User: The target is the LuxR C-terminal-related transcriptional regulator from Vibrio nigripulchritudo.

Target sequence: MLLKFKTSRLEMQNHQLSPFKGVFPELTEKQFSVLHRYAIGGTVLSIASELACSQDNVRAHLNASKNKLEVANNHELRTVYLTRVMCLVASHLCI

Starting minibinder sequence: MSEAVEILEELLDIAQEMLDAFVERAEEYEDDEERYARYASLAFILGEIINALKYWISYIRDEDSEEYSEELAEMREEVDSVIREVFGEDEDD

The two are predicted to dock like this:
């Protein structure tokens, strides 16, 4: 039943990710979409392909996200993403 | 063993435990479309996070690197603080 989570990202359109956008009120919808894909291991090339935009556009979104989240590098950007999302998920554990 | 890897493995264990809990709740509420969808979404994002953590662990082991341990320790503390708050625990034990 749960093995589906391994097999396909096509079933996770903007609909499934939209509730988590509110964790990042600093970011635009596009900036959030880029950040999510980057944090889970996407490359600039793969993200550009998935979002049908240029690699320079992806880099610009990542840079804007770093500025808005006040982090110095892409590693910190991934850490902030994972921290906020894990904390949101953890807040739903009880009751 | 690398301190960064140890912290990431602890976070991975936490994520796995949360995933199991939300899967169980999704099964419990399978007849309630709204609750089922919510718990299924939480389980889905945890699956993505688990995959990202496994990738990160593999990357650090290949590099044999101690970098980023301080940032990861802060992440671990923040996640743990939220879990303690959810269960209503105080820090004075």
């Amino acid at each position: 039943m749960l093995l589906k989570f391994k097999t396909s990202r096509l079933e996770m359109q903007n609909h499934q990710l939209s509730p988590f956008k509110g964790v990042f009120p600093e970011l635009t919808e596009k900036q959030f979409s880029v950040l999510h894909r980057y944090a889970i291991g996407g490359t600039v090339l793969s993200i550009a392909s998935e979002l049908a935009c240029s690699q320079d556009n992806v880099r610009a979104h990542l840079n804007a996200s770093k500025n808005k989240l006040e982090v110095a590098n892409n590693h910190e950007l991934r850490t902030v993403y994972l921290t906020r999302v894990m904390c949101l998920v953890a807040s739903h554990l009880c009751i | 063993m690398s301190e960064a890897v140890e912290i990431l493995e602890e976070l991975l264990d936490i994520a796995q435990e949360m995933l199991d809990a939300f899967v169980e709740r999704a099964e419990e509420y399978e007849d309630d479309e709204e609750r089922y969808a919510r718990y299924a979404s939480l389980a889905f994002i945890l699956g993505e996070i688990i995959n990202a953590l496994k990738y990160w662990i593999s990357y650090i082991r290949d590099e044999d690197s101690e970098e980023y341990s301080e940032e990861l320790a802060e992440m671990r503390e923040e996640v743990d603080s939220v879990i303690r708050e959810v269960f209503g625990e105080d820090e004075d034990d």

Reply: All structures and binding outcomes here are computed predictions, not experimental measurements.

User: What does E71Q do to the binder?

Reply: Predicted affinity is essentially unchanged, so the starting sequence remains the working design. Glu71, on helix 3, lies against the target's Glu76, and glutamine keeps that contact without the like charge. The binder's Tyr68 gains a hydrogen bond to target His75, while Trp56 loses contact with that histidine. Removing the charge brings no net benefit.

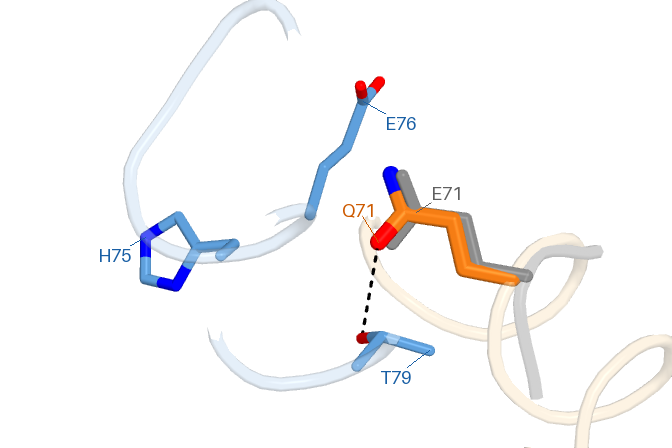
E71Q near target His75, Glu76 and Thr79, with the old side chain gray, the new one orange and target residues blue. These views use one predicted model apiece and draw its polar contacts as dashes; only those that persist from model to model count as bonds in the text.

User: What about A15V with F22R?

Reply: This candidate comes out behind in the prediction and is dropped. On helix 1, Ala15 only grazes target Met86, whereas Phe22 rests against Val89, His92 and Leu93. The candidate has no reliable bound arrangement. A charged arginine may suit that largely nonpolar patch poorly, but the valine could also be responsible.

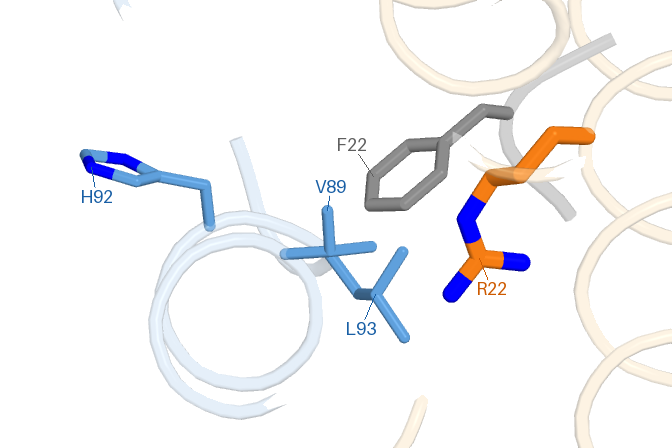
F22R with target Val89, His92 and Leu93.

User: How does M75L fare?

Reply: Predicted affinity is far lower, and methionine stays. Met75, on helix 3, nestles among the target's Thr79, Leu82, Thr83 and Met86; with leucine, the binder cannot be placed with confidence. Both residues are hydrophobic, so the site may need methionine's flexible, unbranched shape.

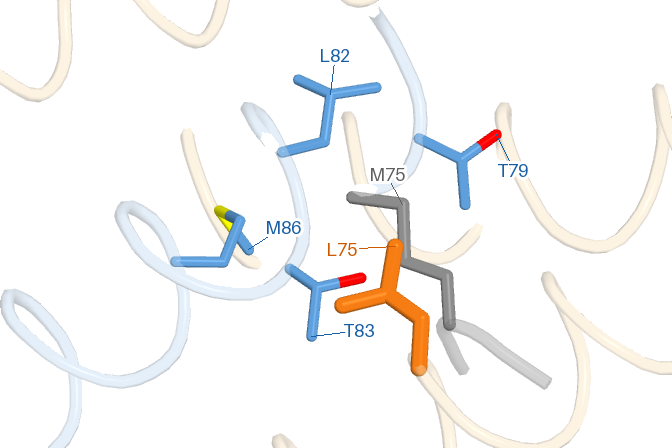
M75L among target Thr79, Leu82, Thr83 and Met86.

User: And F44K?

Reply: It is predicted to be severely damaging and is discarded. Phe44, on helix 2, has no consistent contact with the target, yet lysine leaves the docking uncertain. No lost contact accounts for this, though the position may favor an aromatic ring over a charge.

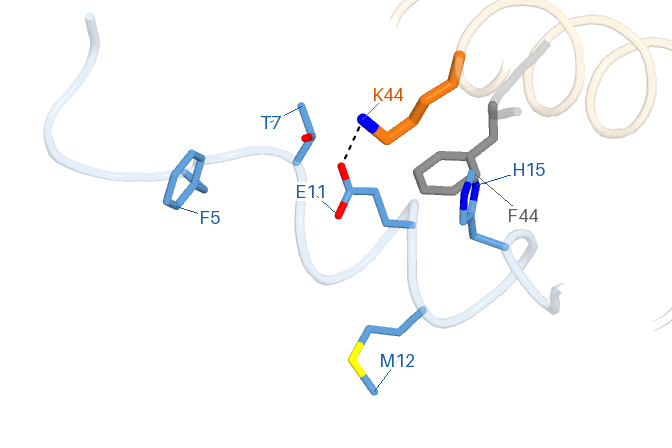
F44K with target Phe5, Thr7, Glu11, Met12 and His15.

User: What about F44W at the same position?

Reply: It comes out ahead in the prediction and becomes the working design. Where phenylalanine makes no lasting contact, Trp44 lies against target Gln16 and Leu17 and hydrogen-bonds to Gln16. Its larger ring system and NH donor plausibly supply both reach and a polar anchor.

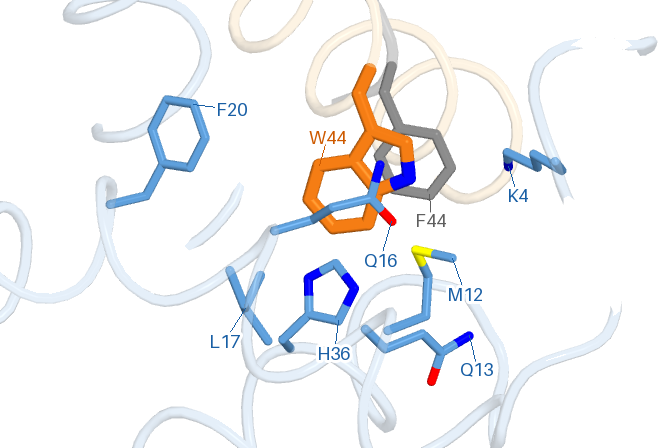
F44W with nearby target residues, including Gln16, Leu17 and Phe20.

User: What happens with N51D and Y59L together?

Reply: The pair is predicted to be tolerated, without a gain, and is not kept. Both positions are on helix 2, and neither engages the target consistently before or after the change.

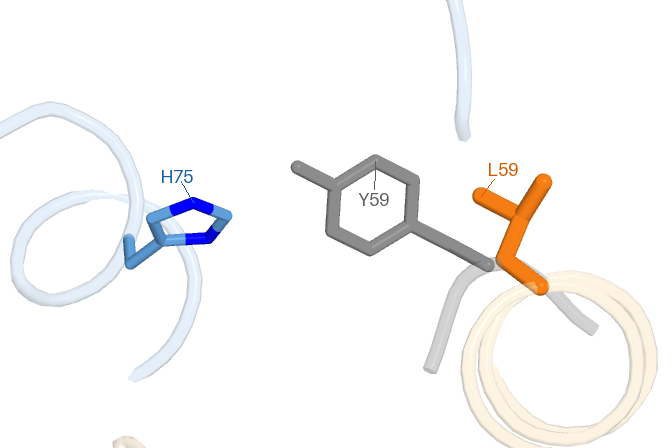
Y59L near target His75.

User: How about E71L with I83V?

Reply: The prediction is about level, so the working design stands. On helix 3, Leu71 sheds the like charge beside target Glu76 and touches both Glu76 and His75. Ile83 brushes target Ala90 and Leu93, while the shorter valine brushes only Ala90. The binder's Leu42 also picks up target Phe20. As with glutamine, neutralizing position 71 shows no advantage, although the second change could mask one.

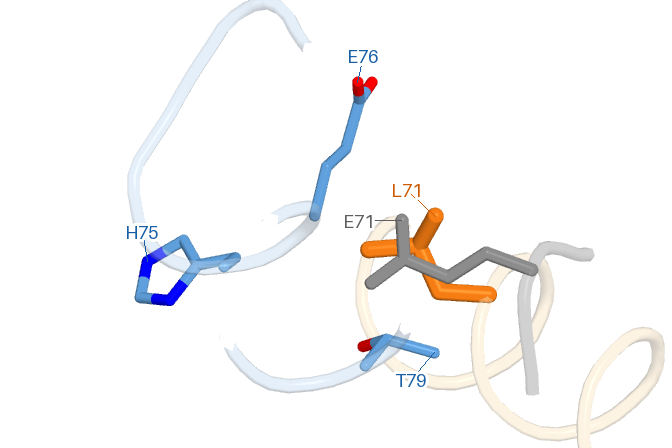
E71L near target His75, Glu76 and Thr79.

User: What does Y59E do?

Reply: Predicted affinity is higher, and the change joins Trp44 in the working design. Neither tyrosine nor glutamate holds a steady target contact in this comparison, so the contacts leave the gain unexplained. Attraction to the target's nearby Arg78 is one possibility, which would fit the lack of gain in the candidate carrying uncharged Leu59.

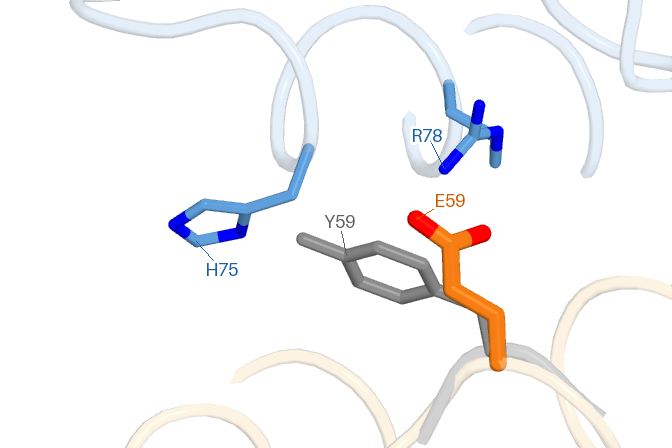
Y59E near target His75 and Arg78.

User: And D90A?

Reply: It is predicted to be neutral and is left out. Position 90, at the end of helix 3, makes no regular contact with the target as either aspartate or alanine.

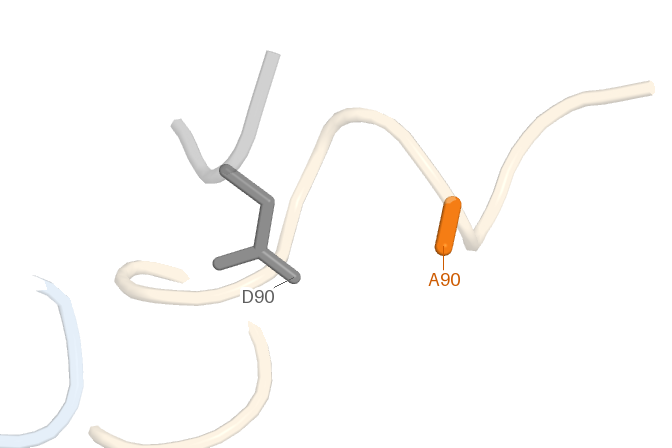
D90A with the old binder overlaid on the new pose and no target residue close enough to draw.

User: What is the effect of L42F?

Reply: Predicted affinity hardly moves, so leucine stays. Leu42, on helix 2, touches target Val89 and His92; phenylalanine keeps these and reaches Phe20. The binder's Ser41 also meets Phe20, and its Phe87 meets target Cys94. The site appears to accept either hydrophobic side chain, and extra contacts need not improve the prediction.

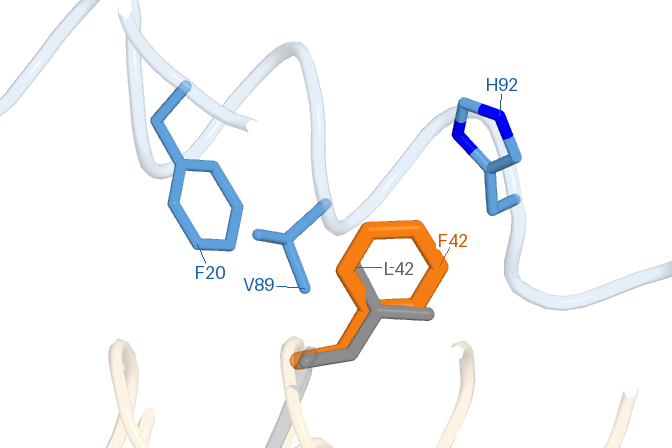
L42F with target Phe20, Val89 and His92.

User: How does M75Q compare?

Reply: It is far inferior by the score and is rejected. Gln75 still touches target Thr79, Leu82 and Thr83, as methionine does. Elsewhere, the binder's Tyr39 loses its packing and backbone hydrogen bond with target Ile95, and Tyr68 replaces Glu71 as a hydrogen-bond partner of target His75. Burying a polar amide may be costly. Taken with the leucine result, this suggests the site needs both methionine's shape and its nonpolar character.

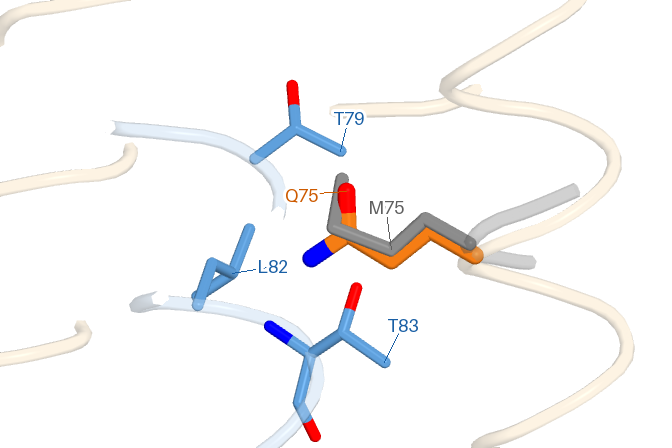
M75Q among target Thr79, Leu82 and Thr83.

User: What about E48Q with Y55M?

Reply: The candidate roughly ties in the prediction and is not carried forward. On helix 2, Gln48 stays against target His36 and Ile40 but lacks glutamate's hydrogen bond to His36. Met55 covers target Gly41 as tyrosine does. The binder's Tyr68 again takes over the hydrogen bond to target His75 from Glu71, whose charge is no longer close to target Glu76. The bond to His36 seems dispensable, at least in this combination.

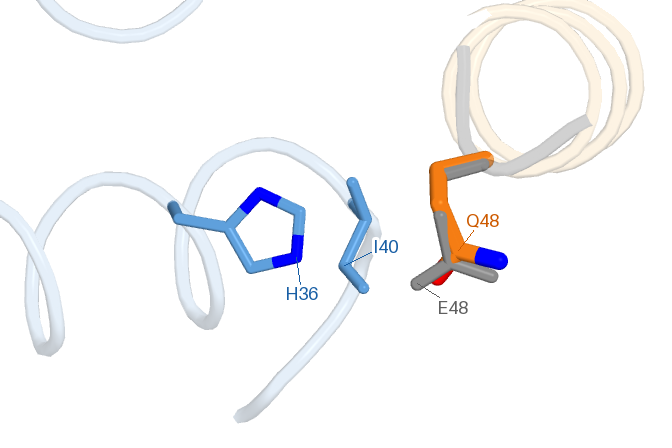
E48Q with target His36 and Ile40.

User: And N51K with A52G?

Reply: Together they are predicted to be advantageous, and both enter the working design. On helix 2, Asn51 has no stable target contact, while lysine just reaches target Ile40. Ala52 sits against Ile40, whereas glycine only skims it and Ala39. Such light contacts do not explain the gain. Losing the methyl group might let the helix settle differently, but neither change can be credited alone.

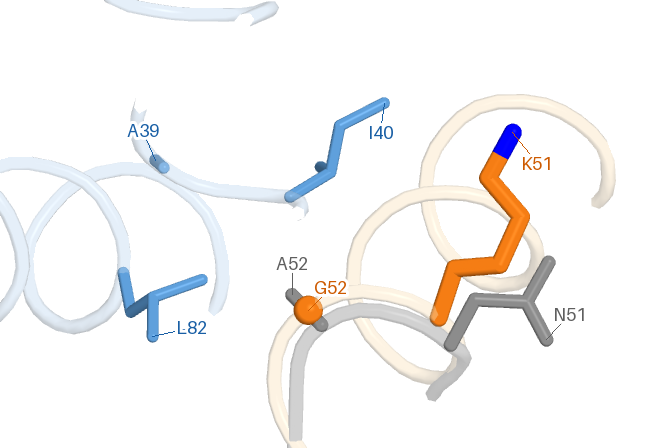
A52G and N51K with target Ala39, Ile40 and Leu82.

User: What does I14A do?

Reply: Predicted affinity is lower, so isoleucine stays. Ile14, on helix 1, leans on target Met86, a contact that alanine does not maintain. The binder's Glu78 gains contact with target Cys87, while Glu71 loses its hydrogen bond to target His75. Reduced hydrophobic cover over Met86 is a likely cause.

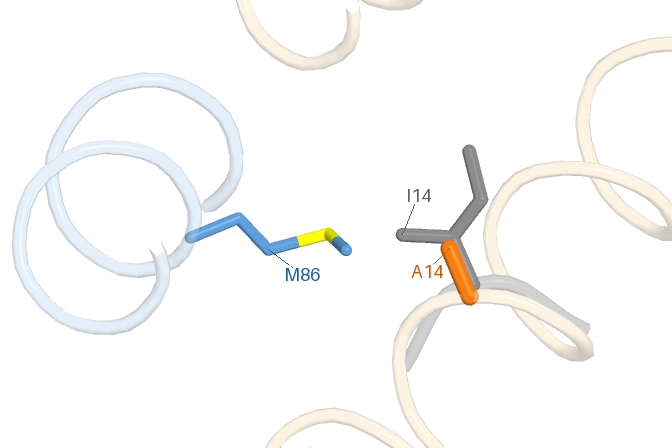
I14A beside target Met86.

User: How about Y55H?

Reply: It is predicted to be tolerated but no better, and tyrosine is retained. Histidine lies over target Gly41 just as tyrosine does. Since methionine does so too, this contact seems undemanding about side-chain chemistry.

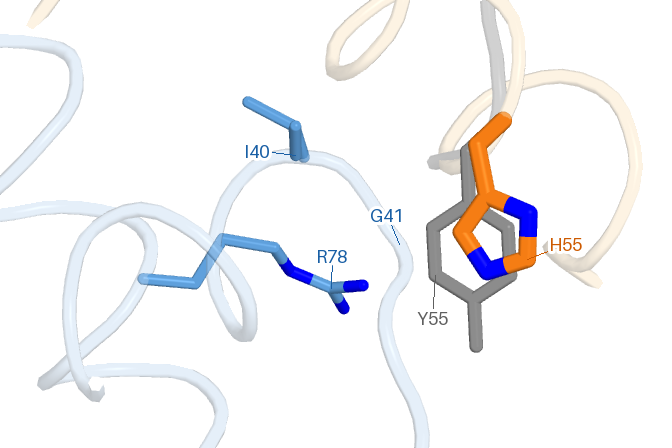
Y55H near target Ile40, Gly41 and Arg78.

User: What happens with L72H?

Reply: It comes out behind in the prediction and is set aside. Neither residue at this helix 3 position consistently touches the target. However, the neighboring Glu71 loses its hydrogen bond to target His75 and its packing against Glu76, and Tyr39 loses its hydrogen bond to the backbone of target Ile95. New contacts from Lys51 to target Ile40 and Val82 to target Thr83 do not compensate. The effect is probably indirect, perhaps through altered packing of the binder's helices.

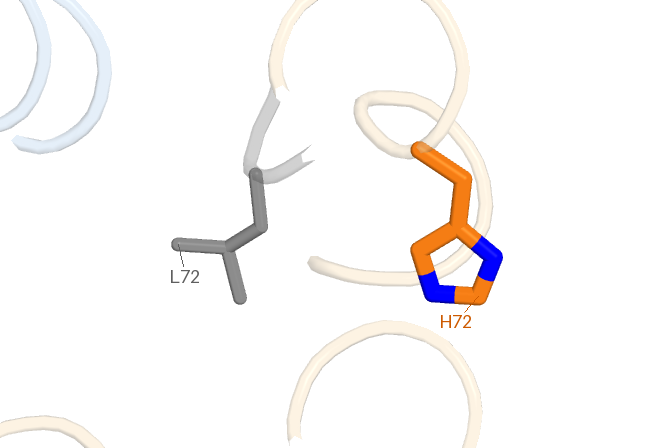
L72H with the old binder overlaid on the new pose and no target residue near enough to show.

User: Which design is best overall?

Reply: It is the working design carrying F44W, N51K, A52G and Y59E, which comes out far ahead of the start in the prediction. Its interface is modelled with confidence, and here Glu59 forms a salt bridge with target Arg78, lending some support to the charge explanation.

Final sequence: MSEAVEILEELLDIAQEMLDAFVERAEEYEDDEERYARYASLAWILGEIIKGLKYWISEIRDEDSEEYSEELAEMREEVDSVIREVFGEDEDD

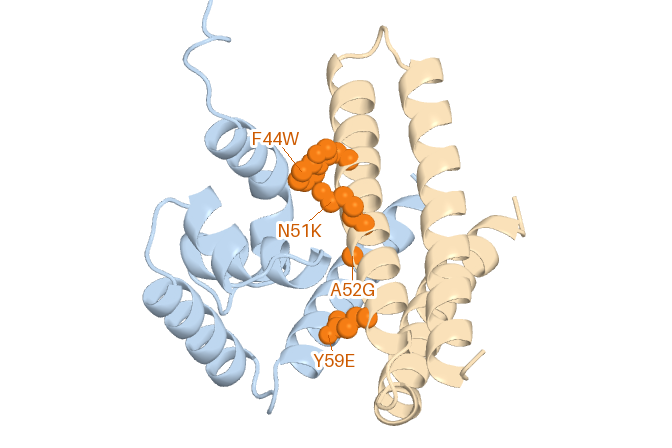
The whole final complex, with the target pale blue, the binder pale orange and side chains that differ from the start as orange spheres.

User: What does this target want from a binder?

Reply: The predictions favor hydrophobic cover along the target helix bearing Leu82, Met86, Val89 and Leu93. The binder's Leu11, Ile14, Ile49 and Val79 surround Met86, while Met18, Phe22, Leu42 and Leu46 cover Val89. Position 14 favors isoleucine's bulk over alanine, and 42 accepts leucine or phenylalanine. Position 75, against target Thr79, Leu82 and Thr83, strongly favors methionine.

Around that core, the predictions favor tryptophan at 44 for target Gln16 and Leu17, glutamate at 59 near target Arg78, and Lys51 with Gly52 as a pair near target Ile40. Positions 55, 71 and 90 look more permissive.

They argue against leucine or glutamine at 75, lysine at 44, Val15 combined with Arg22, and histidine at 72, where even a residue without steady target contact matters.